# Design review: a minibinder for a Cytophagales regulator of nucleoside diphosphate kinase

Target sequence: MKEVQTLIVNSLDKKRLSKLFPVQQSYAELRDNIKLLEEKLGTAKTLTAKKVPPTVVTMNSRVEVKNLSLGRAMAVELVYPDAVDAARFKISIFSPLGAAIFGYSQGDEFLWAGRSGKNRFRIEKVLYQPESAGDYHL

Starting binder, 69 residues: PVEEIERVVRKMAPILNEELGVLVVRHLLRKHGLEPEEVRVYARPDGFLVYWRLPSGEEVVRRVEVPPQ

Predicted starting complex, target first:
Amino acid sequence: MKEVQTLIVNSLDKKRLSKLFPVQQSYAELRDNIKLLEEKLGTAKTLTAKKVPPTVVTMNSRVEVKNLSLGRAMAVELVYPDAVDAARFKISIFSPLGAAIFGYSQGDEFLWAGRSGKNRFRIEKVLYQPESAGDYHL
Amino acid sequence: PVEEIERVVRKMAPILNEELGVLVVRHLLRKHGLEPEEVRVYARPDGFLVYWRLPSGEEVVRRVEVPPQ
Repeated sequence: MKEVQTLIVNSLDKKRLSKLFPVQQSYAELRDNIKLLEEKLGTAKTLTAKKVPPTVVTMNSRVEVKNLSLGRAMAVELVYPDAVDAARFKISIFSPLGAAIFGYSQGDEFLWAGRSGKNRFRIEKVLYQPESAGDYHL
Repeated sequence: PVEEIERVVRKMAPILNEELGVLVVRHLLRKHGLEPEEVRVYARPDGFLVYWRLPSGEEVVRRVEVPPQ
């Protein structure tokens, strides 16, 4: 059964990401991820930071992502490129996983290419969301 | 940087694929002042095979074992 998921983005993240797309598109390896992000921004419901539900994956959120095919989860932080730190599991919004999870909500499932082909993943928990923590300056 | 790369790849294994793996490995190499000419990551049932080549011509191949489900 096909399920339509309504994506949500706060207005500041939308503005910031839109400004970054021209620069990031110069990197050929990121173009598919940017195309995905453009599609998400074009269809997502745009809300102010104060109105974004606390369960939405936003920029600078720390999110537990579960690989349902493997029964294992991992927490990542979704960051802008200048804050990437793979050793601390801070992944770029323009990475394949970052682009895939942006704008989903806790409980949402998606297919993504894992180690052994397409796996089913779930946004297990939003552990930290700047908007719900009052960190509107991020 | 080999030990840190193996640790991170192993930790991220639940959410890692070849494409994300390349970005992760490249980032960690750059953290250590290395700018690789090529990075490849191959997914395997038992983990990942990680490869990179440096401008000097040095090539590194590492097998990162990940426990099965």

The site on this regulator of nucleoside diphosphate kinase centres on a hydrophobic surface formed by target V65, M74, I91, P96, L97 and W112. Around it lie the target's V84–A87 loop, F89, R72 and R115. The binder meets it with two helices and their connecting loop, while its strands approach target R115.

All structures are predicted, and the binding outcomes are computed from them rather than measured. Each candidate modifies the running best, initially the starting binder, and only improvements carry forward. Residues belong to the binder unless marked as the target's.

## 1. L to F at positions 20 and 23

In helix 2, L20 rests on target L97 and W112, and L23 on target S95 and P96. Predicted binding by this variant surpasses that of the starting binder, making it the running best. Both rings keep those contacts, while F20 adds target I91, S95 and P96, and F23 adds target E29 and L30. Fuller hydrophobic coverage probably helps, though neither substitution is tested alone.

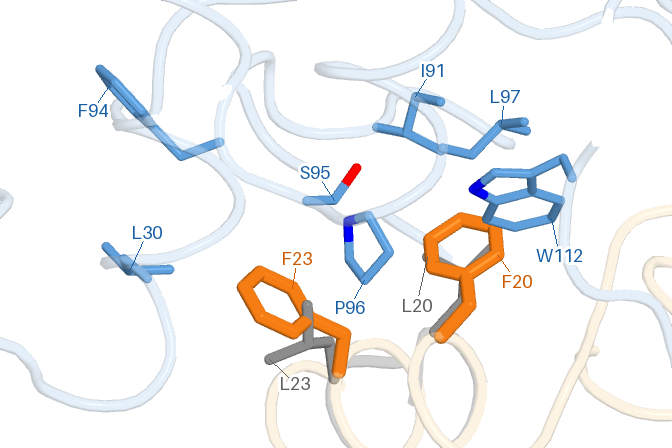
L to F at positions 20 and 23 near target L30, I91, P96 and W112, with old side chains gray, new ones orange and target residues blue. These views use one predicted model apiece and draw its polar contacts as dashes; the text goes by what most predictions agree on, which may be fewer bonds.

## 2. L to Q at position 28

L28, in helix 2, lies against target A86 and A87. After this substitution, the binder is predicted to show a large loss in affinity relative to the running best. Q28 only grazes target A86, and contacts shift at positions 15, 17 and 27, among others. That wider rearrangement may matter more than polarity itself.

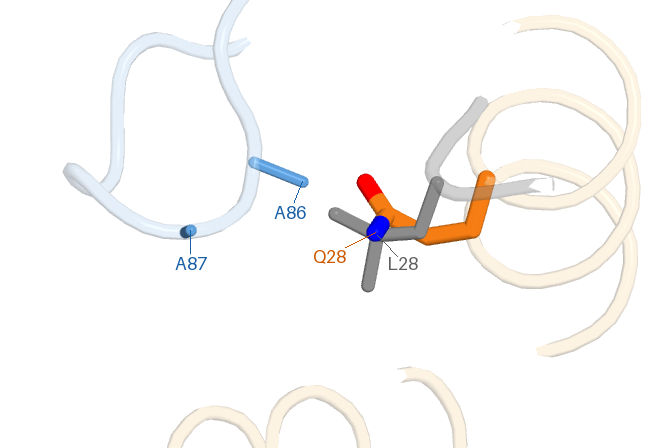
L to Q at position 28 beside target A86 and A87.

## 3. P to A at position 45

Loop residue P45 just brushes target R115. Binding-wise, the variant is predicted to be essentially unchanged. The A45 backbone hydrogen-bonds to target R115, apparently to little benefit.

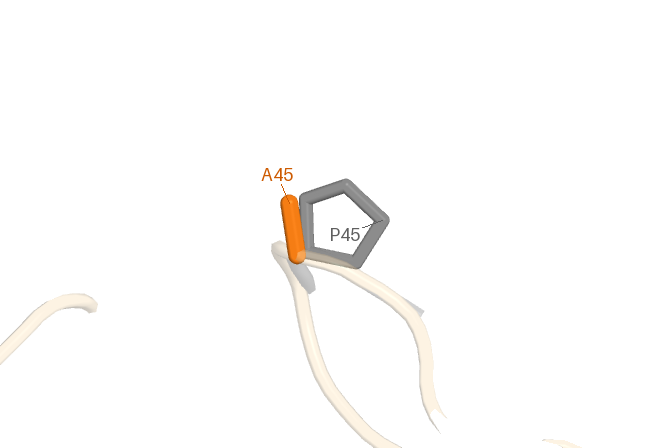
P to A at position 45, with no target residue near enough to draw.

## 4. H to T at position 27, Q to R at position 69

H27, in helix 2, contacts target V84, D85 and A86, hydrogen-bonding to the A86 backbone. Terminal Q69 skims target L70 and R72. Per the model, the pair probably impairs recognition of the target. R69 stays peripheral, while T27 loses the hydrogen bond and most of its packing. Threonine may be too short, although N17 also loses its bond to target A113.

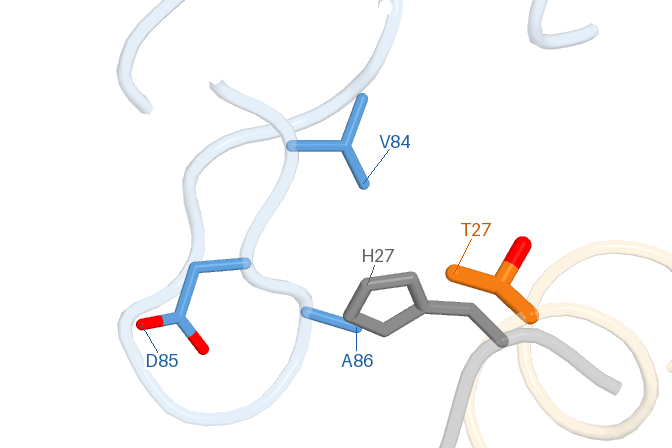
H to T at position 27 beside target V84, D85 and A86.

## 5. E to F at position 4, F to D at position 48

E4, in helix 1, grazes target A87, and F48, in strand 2, leans on target R115. If these substitutions are made, predicted binding is likely to be poorer. F4 settles against target A87, and D48 forms a salt bridge with target R115. An ion pair competing with water may not repay the lost aromatic contact, but either substitution could be responsible.

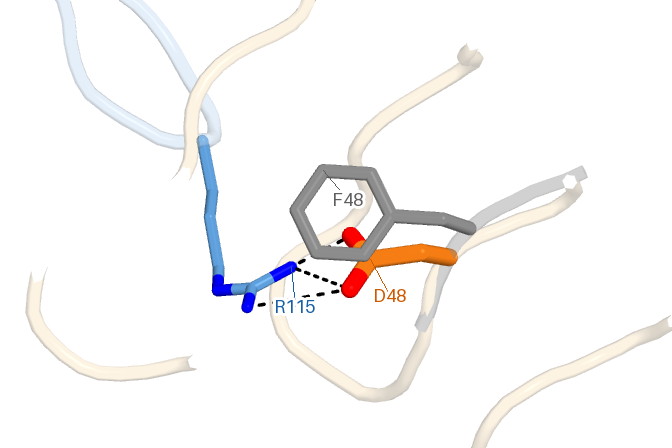
F to D at position 48 beside target R115.

## 6. K to R at position 11, M to L at 12, F to M at 20, F to E at 48

In helix 1, K11 and M12 touch target F89, with M12 also on target M74. F20 covers the hydrophobic centre, and F48 meets target R115. Modelled binding by this variant trails that of the running best by a wide margin. R11, L12 and M20 keep their partners, but E48 has no stable contact. Losing both aromatic rings may contribute.

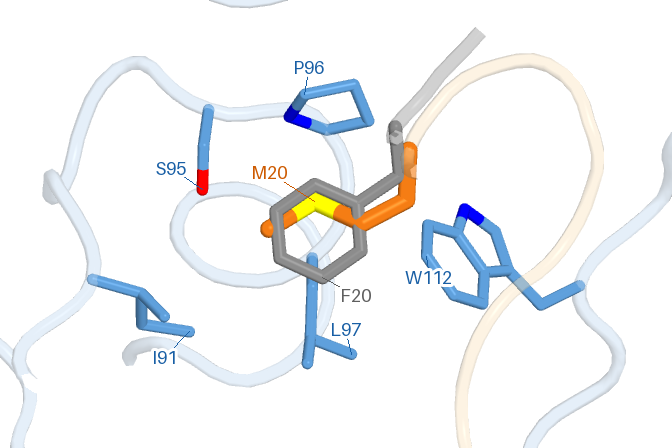
F to M at position 20 among target I91, S95, P96, L97 and W112.

## 7. E to K at position 4, N to Y at 17, E to F at 19, P to L at 45

Loop residue N17 lies along target W112–G114 and hydrogen-bonds to the A113 backbone. E19, in helix 2, touches target P96, while E4 and P45 brush target A87 and R115 respectively. After these substitutions, the binder is expected to lose much of its affinity. No reliable bound arrangement emerges, so contacts cannot explain the loss.

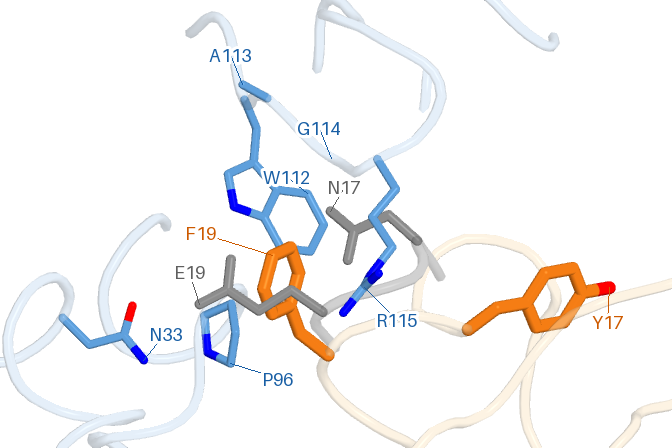
E to F at position 19 and N to Y at position 17 near target N33, P96, W112 and A113.

## 8. I to V at position 15

I15, in the connecting loop, sits against target V65, M74 and L97. Predicted binding is improved, and this candidate becomes the running best. V15 keeps the same partners, while P14 gains target A73 and M12 leaves target M74. The smaller side chain may let the loop seat more comfortably.

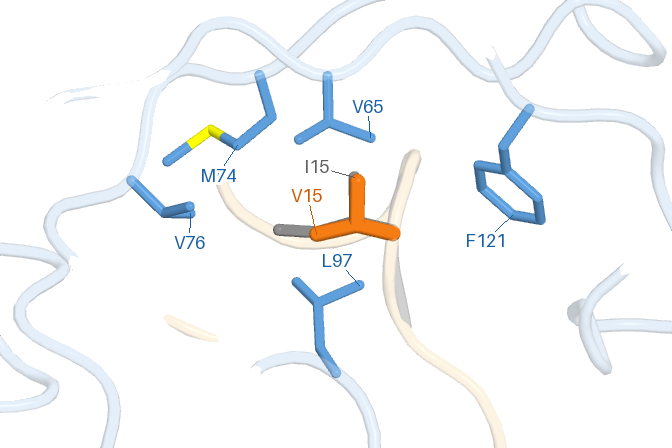
I to V at position 15 among target V65, M74, V76, L97 and F121.

## 9. P to F at position 14

Loop residue P14 touches target R72 and A73, and its backbone hydrogen-bonds to target N67. Per the model, this substitution probably impairs recognition severely. F14 reaches target M74 but loses the hydrogen bond, and V15 leaves target V65. Proline plausibly holds a loop shape that extra bulk cannot replace.

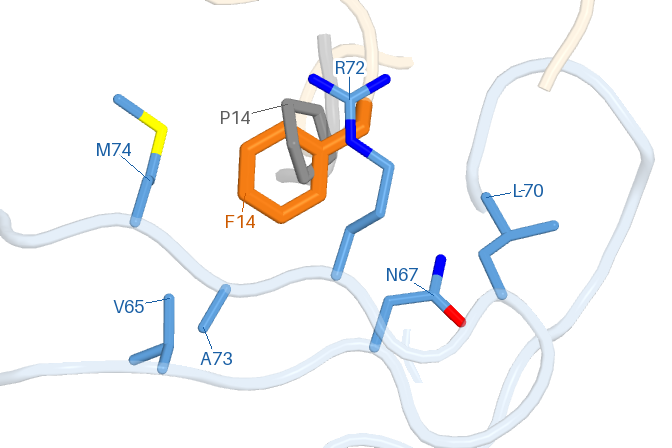
P to F at position 14 near target N67, R72, A73 and M74.

## 10. K to E at position 11, A to S at 13, H to D at 27, G to S at 47

K11 contacts target M74 and F89, and H27 bonds to the target A86 backbone. A13 in helix 1 and G47 in strand 2 skim target R115. With these substitutions, binding is expected to be better, and all four join the running best.

D27 preserves the hydrogen bond, E11 keeps target F89, and the serines make little contact. Elsewhere, R7 gains a bond to the target A87 backbone, while V66 and P67 meet target R115 and R72 respectively. These additions may explain the gain, but no single substitution can be credited.

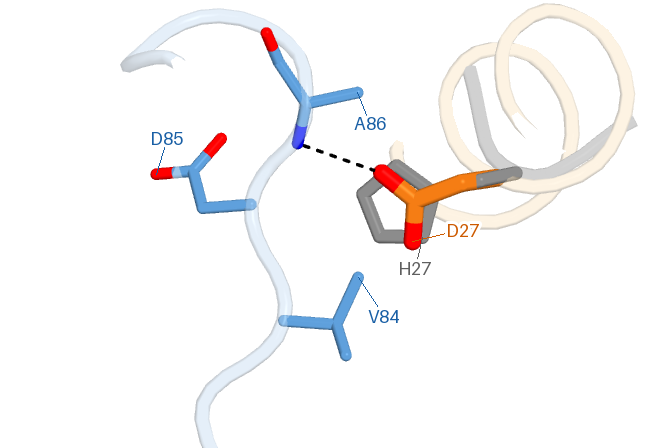
H to D at position 27 beside target V84, D85 and A86.

## 11. L to N at position 28

L28 still rests on target A86 and A87. Computed binding by this variant resembles that of the running best. N28 touches both only lightly, while V8 closes onto them, perhaps compensating. Glutamine fares far worse in candidate 2, but both side chain and background differ.

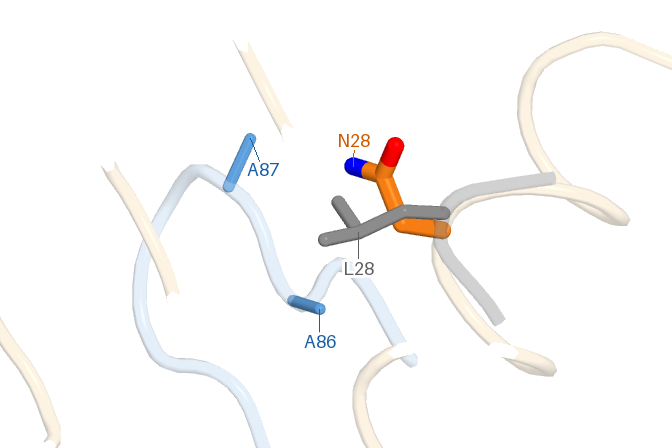
L to N at position 28 beside target A86 and A87.

## 12. E to K at position 19, V to I at position 24

In helix 2, E19 contacts target P96 and V24 grazes target A86. After these substitutions, the binder shows predicted parity in affinity with the running best. K19 trades its contact for a salt bridge with target D32, and I24 sits closer against target A86. Repulsion as D27 nears target D85 may offset any benefit.

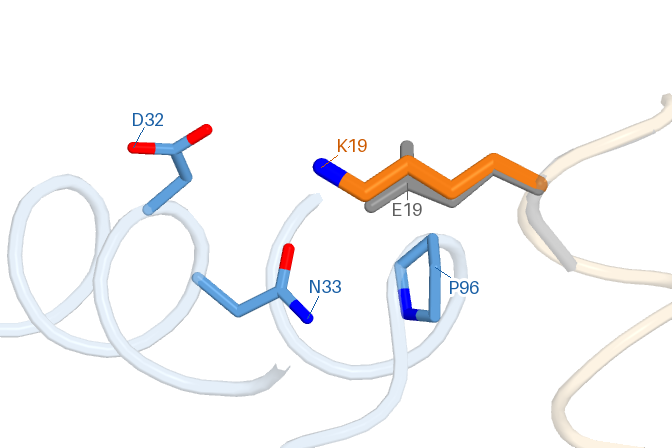
E to K at position 19 near target D32, N33 and P96.

## 13. R to L at position 7, N to E at 17, K to F at 31, P to H at 67

R7 (helix 1), N17 and K31 (helix 2) hydrogen-bond to the target backbone at A87, A113 and V84 respectively. P67, in the tail, contacts target R72 and R115. Binding-wise, the variant is predicted to be impaired. H67 keeps its contacts and E17 its packing, but the bonds from positions 7, 17 and 31 disappear. The replacement side chains there cannot donate to backbone carbonyls, a plausible cause.

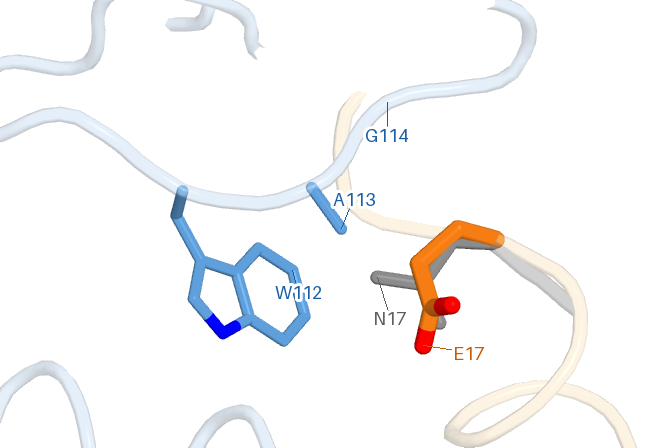
N to E at position 17 beside target W112, A113 and G114.

## 14. A to P at position 43

A43, in strand 1, touches target R115. Per the model, this substitution probably leaves recognition intact. P43 keeps the contact, suggesting that either small nonpolar residue serves.

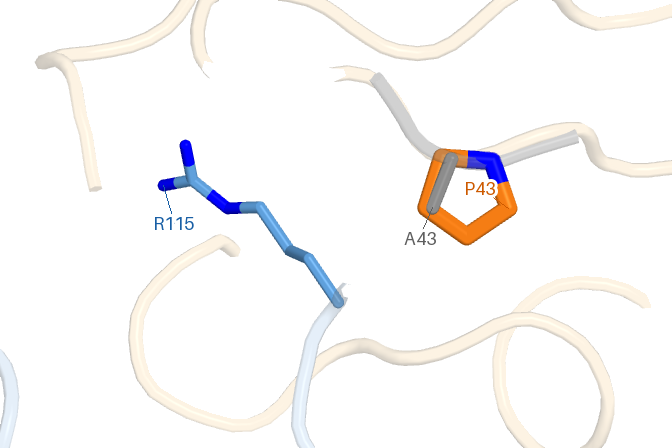
A to P at position 43 beside target R115.

## 15. F to A at position 23, F to M at position 48

F23 spans target E29, L30, S95 and P96, and F48 rests on target R115. If both are replaced, binding is expected to be poorer. M48 retains its partner, whereas A23 makes no lasting contact. The lost ring at position 23 is the likelier cause, though it is not isolated.

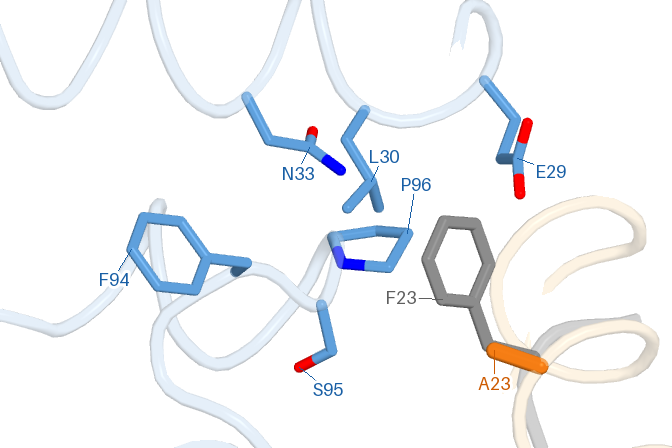
F to A at position 23 near target E29, L30, S95 and P96.

## 16. V to F at position 8, L to G at position 28

V8, in helix 1, lightly touches target A86, A87 and F89, and L28 lies on the same alanines. Predicted binding by this variant falls far behind that of the running best. F8 meets target A86, G28 loses contact, and the hydrogen bonds from R7 and P14 vanish. The ring may displace the binder, and glycine may loosen helix 2.

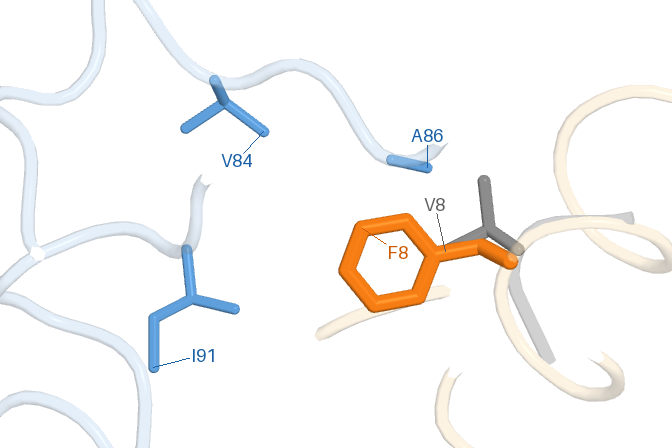
V to F at position 8 near target V84, A86 and I91, with the old binder overlaid on the new pose.

## 17. E to V at position 11, S to G at 13, P to Q at 14 and 45

E11 touches target F89, and S13 brushes target L70 and R115. The P14 and P45 backbones bond to target N67 and R115 respectively. After these substitutions, the binder shows a computed loss in affinity. Both bonds persist, and G13 and Q14 add others to target R115 and A73. However, V15 leaves target V65 and F23 leaves target E29. Greater flexibility may outweigh the new bonds.

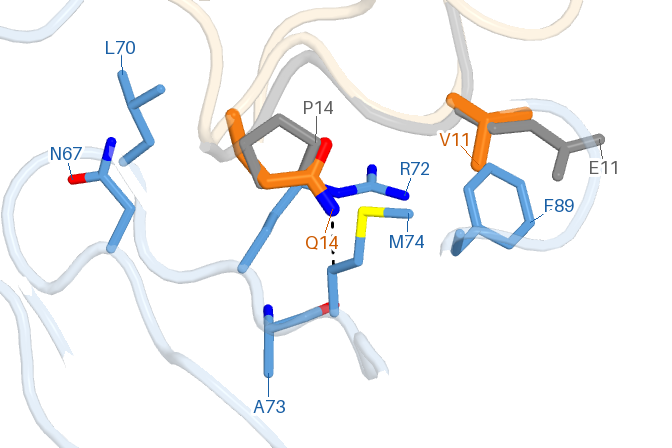
P to Q at position 14 and E to V at position 11 near target N67, R72, A73 and F89.

## 18. F to I at position 20

F20 covers target I91, S95, P96, L97 and W112. Modelled binding is impaired in this variant. I20 reaches only target P96 and L97, suggesting that a compact branched side chain cannot span this surface.

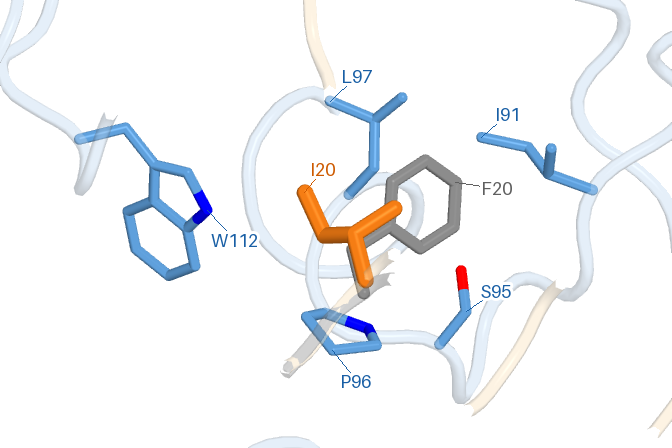
F to I at position 20 among target I91, S95, P96, L97 and W112.

## The final design and what the target wants

Candidate 10 is the overall best, with a confidently modelled interface and far better predicted binding than the start. It carries the substituted residues E11, S13, V15, F20, F23, D27 and S47.

Final sequence: PVEEIERVVREMSPVLNEEFGVFVVRDLLRKHGLEPEEVRVYARPDSFLVYWRLPSGEEVVRRVEVPPQ

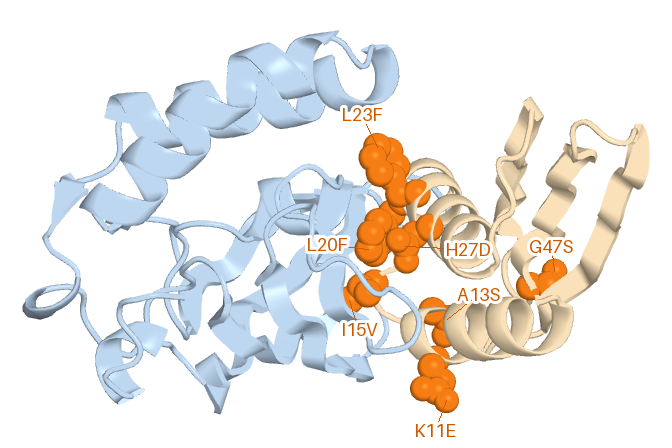
The final complex, with the target pale blue, the binder pale orange and side chains that differ from the start as orange spheres.

The predictions favor aromatic rings at binder positions 20 and 23, covering the surface around target P96. In the connecting loop, they favor proline at 14 and valine over isoleucine at 15. Around this core, they appear to favor side chains that hydrogen-bond to the target backbone, namely R7, N17, D27 (or histidine) and K31, although that evidence comes from combined substitutions.

Positions 43 and 45 each tolerate an exchange between alanine and proline. Position 28 accepts asparagine in the final background, but leucine is the safer choice. Candidates that introduce salt-bridging residues at 19 or 48 bring no predicted gain. The predictions argue against shrinking the rings at 20 and 23, replacing P14 or placing glutamine at 28. Less certainly, they also disfavor an acid at 48, and a bulky residue at 8 combined with glycine at 28.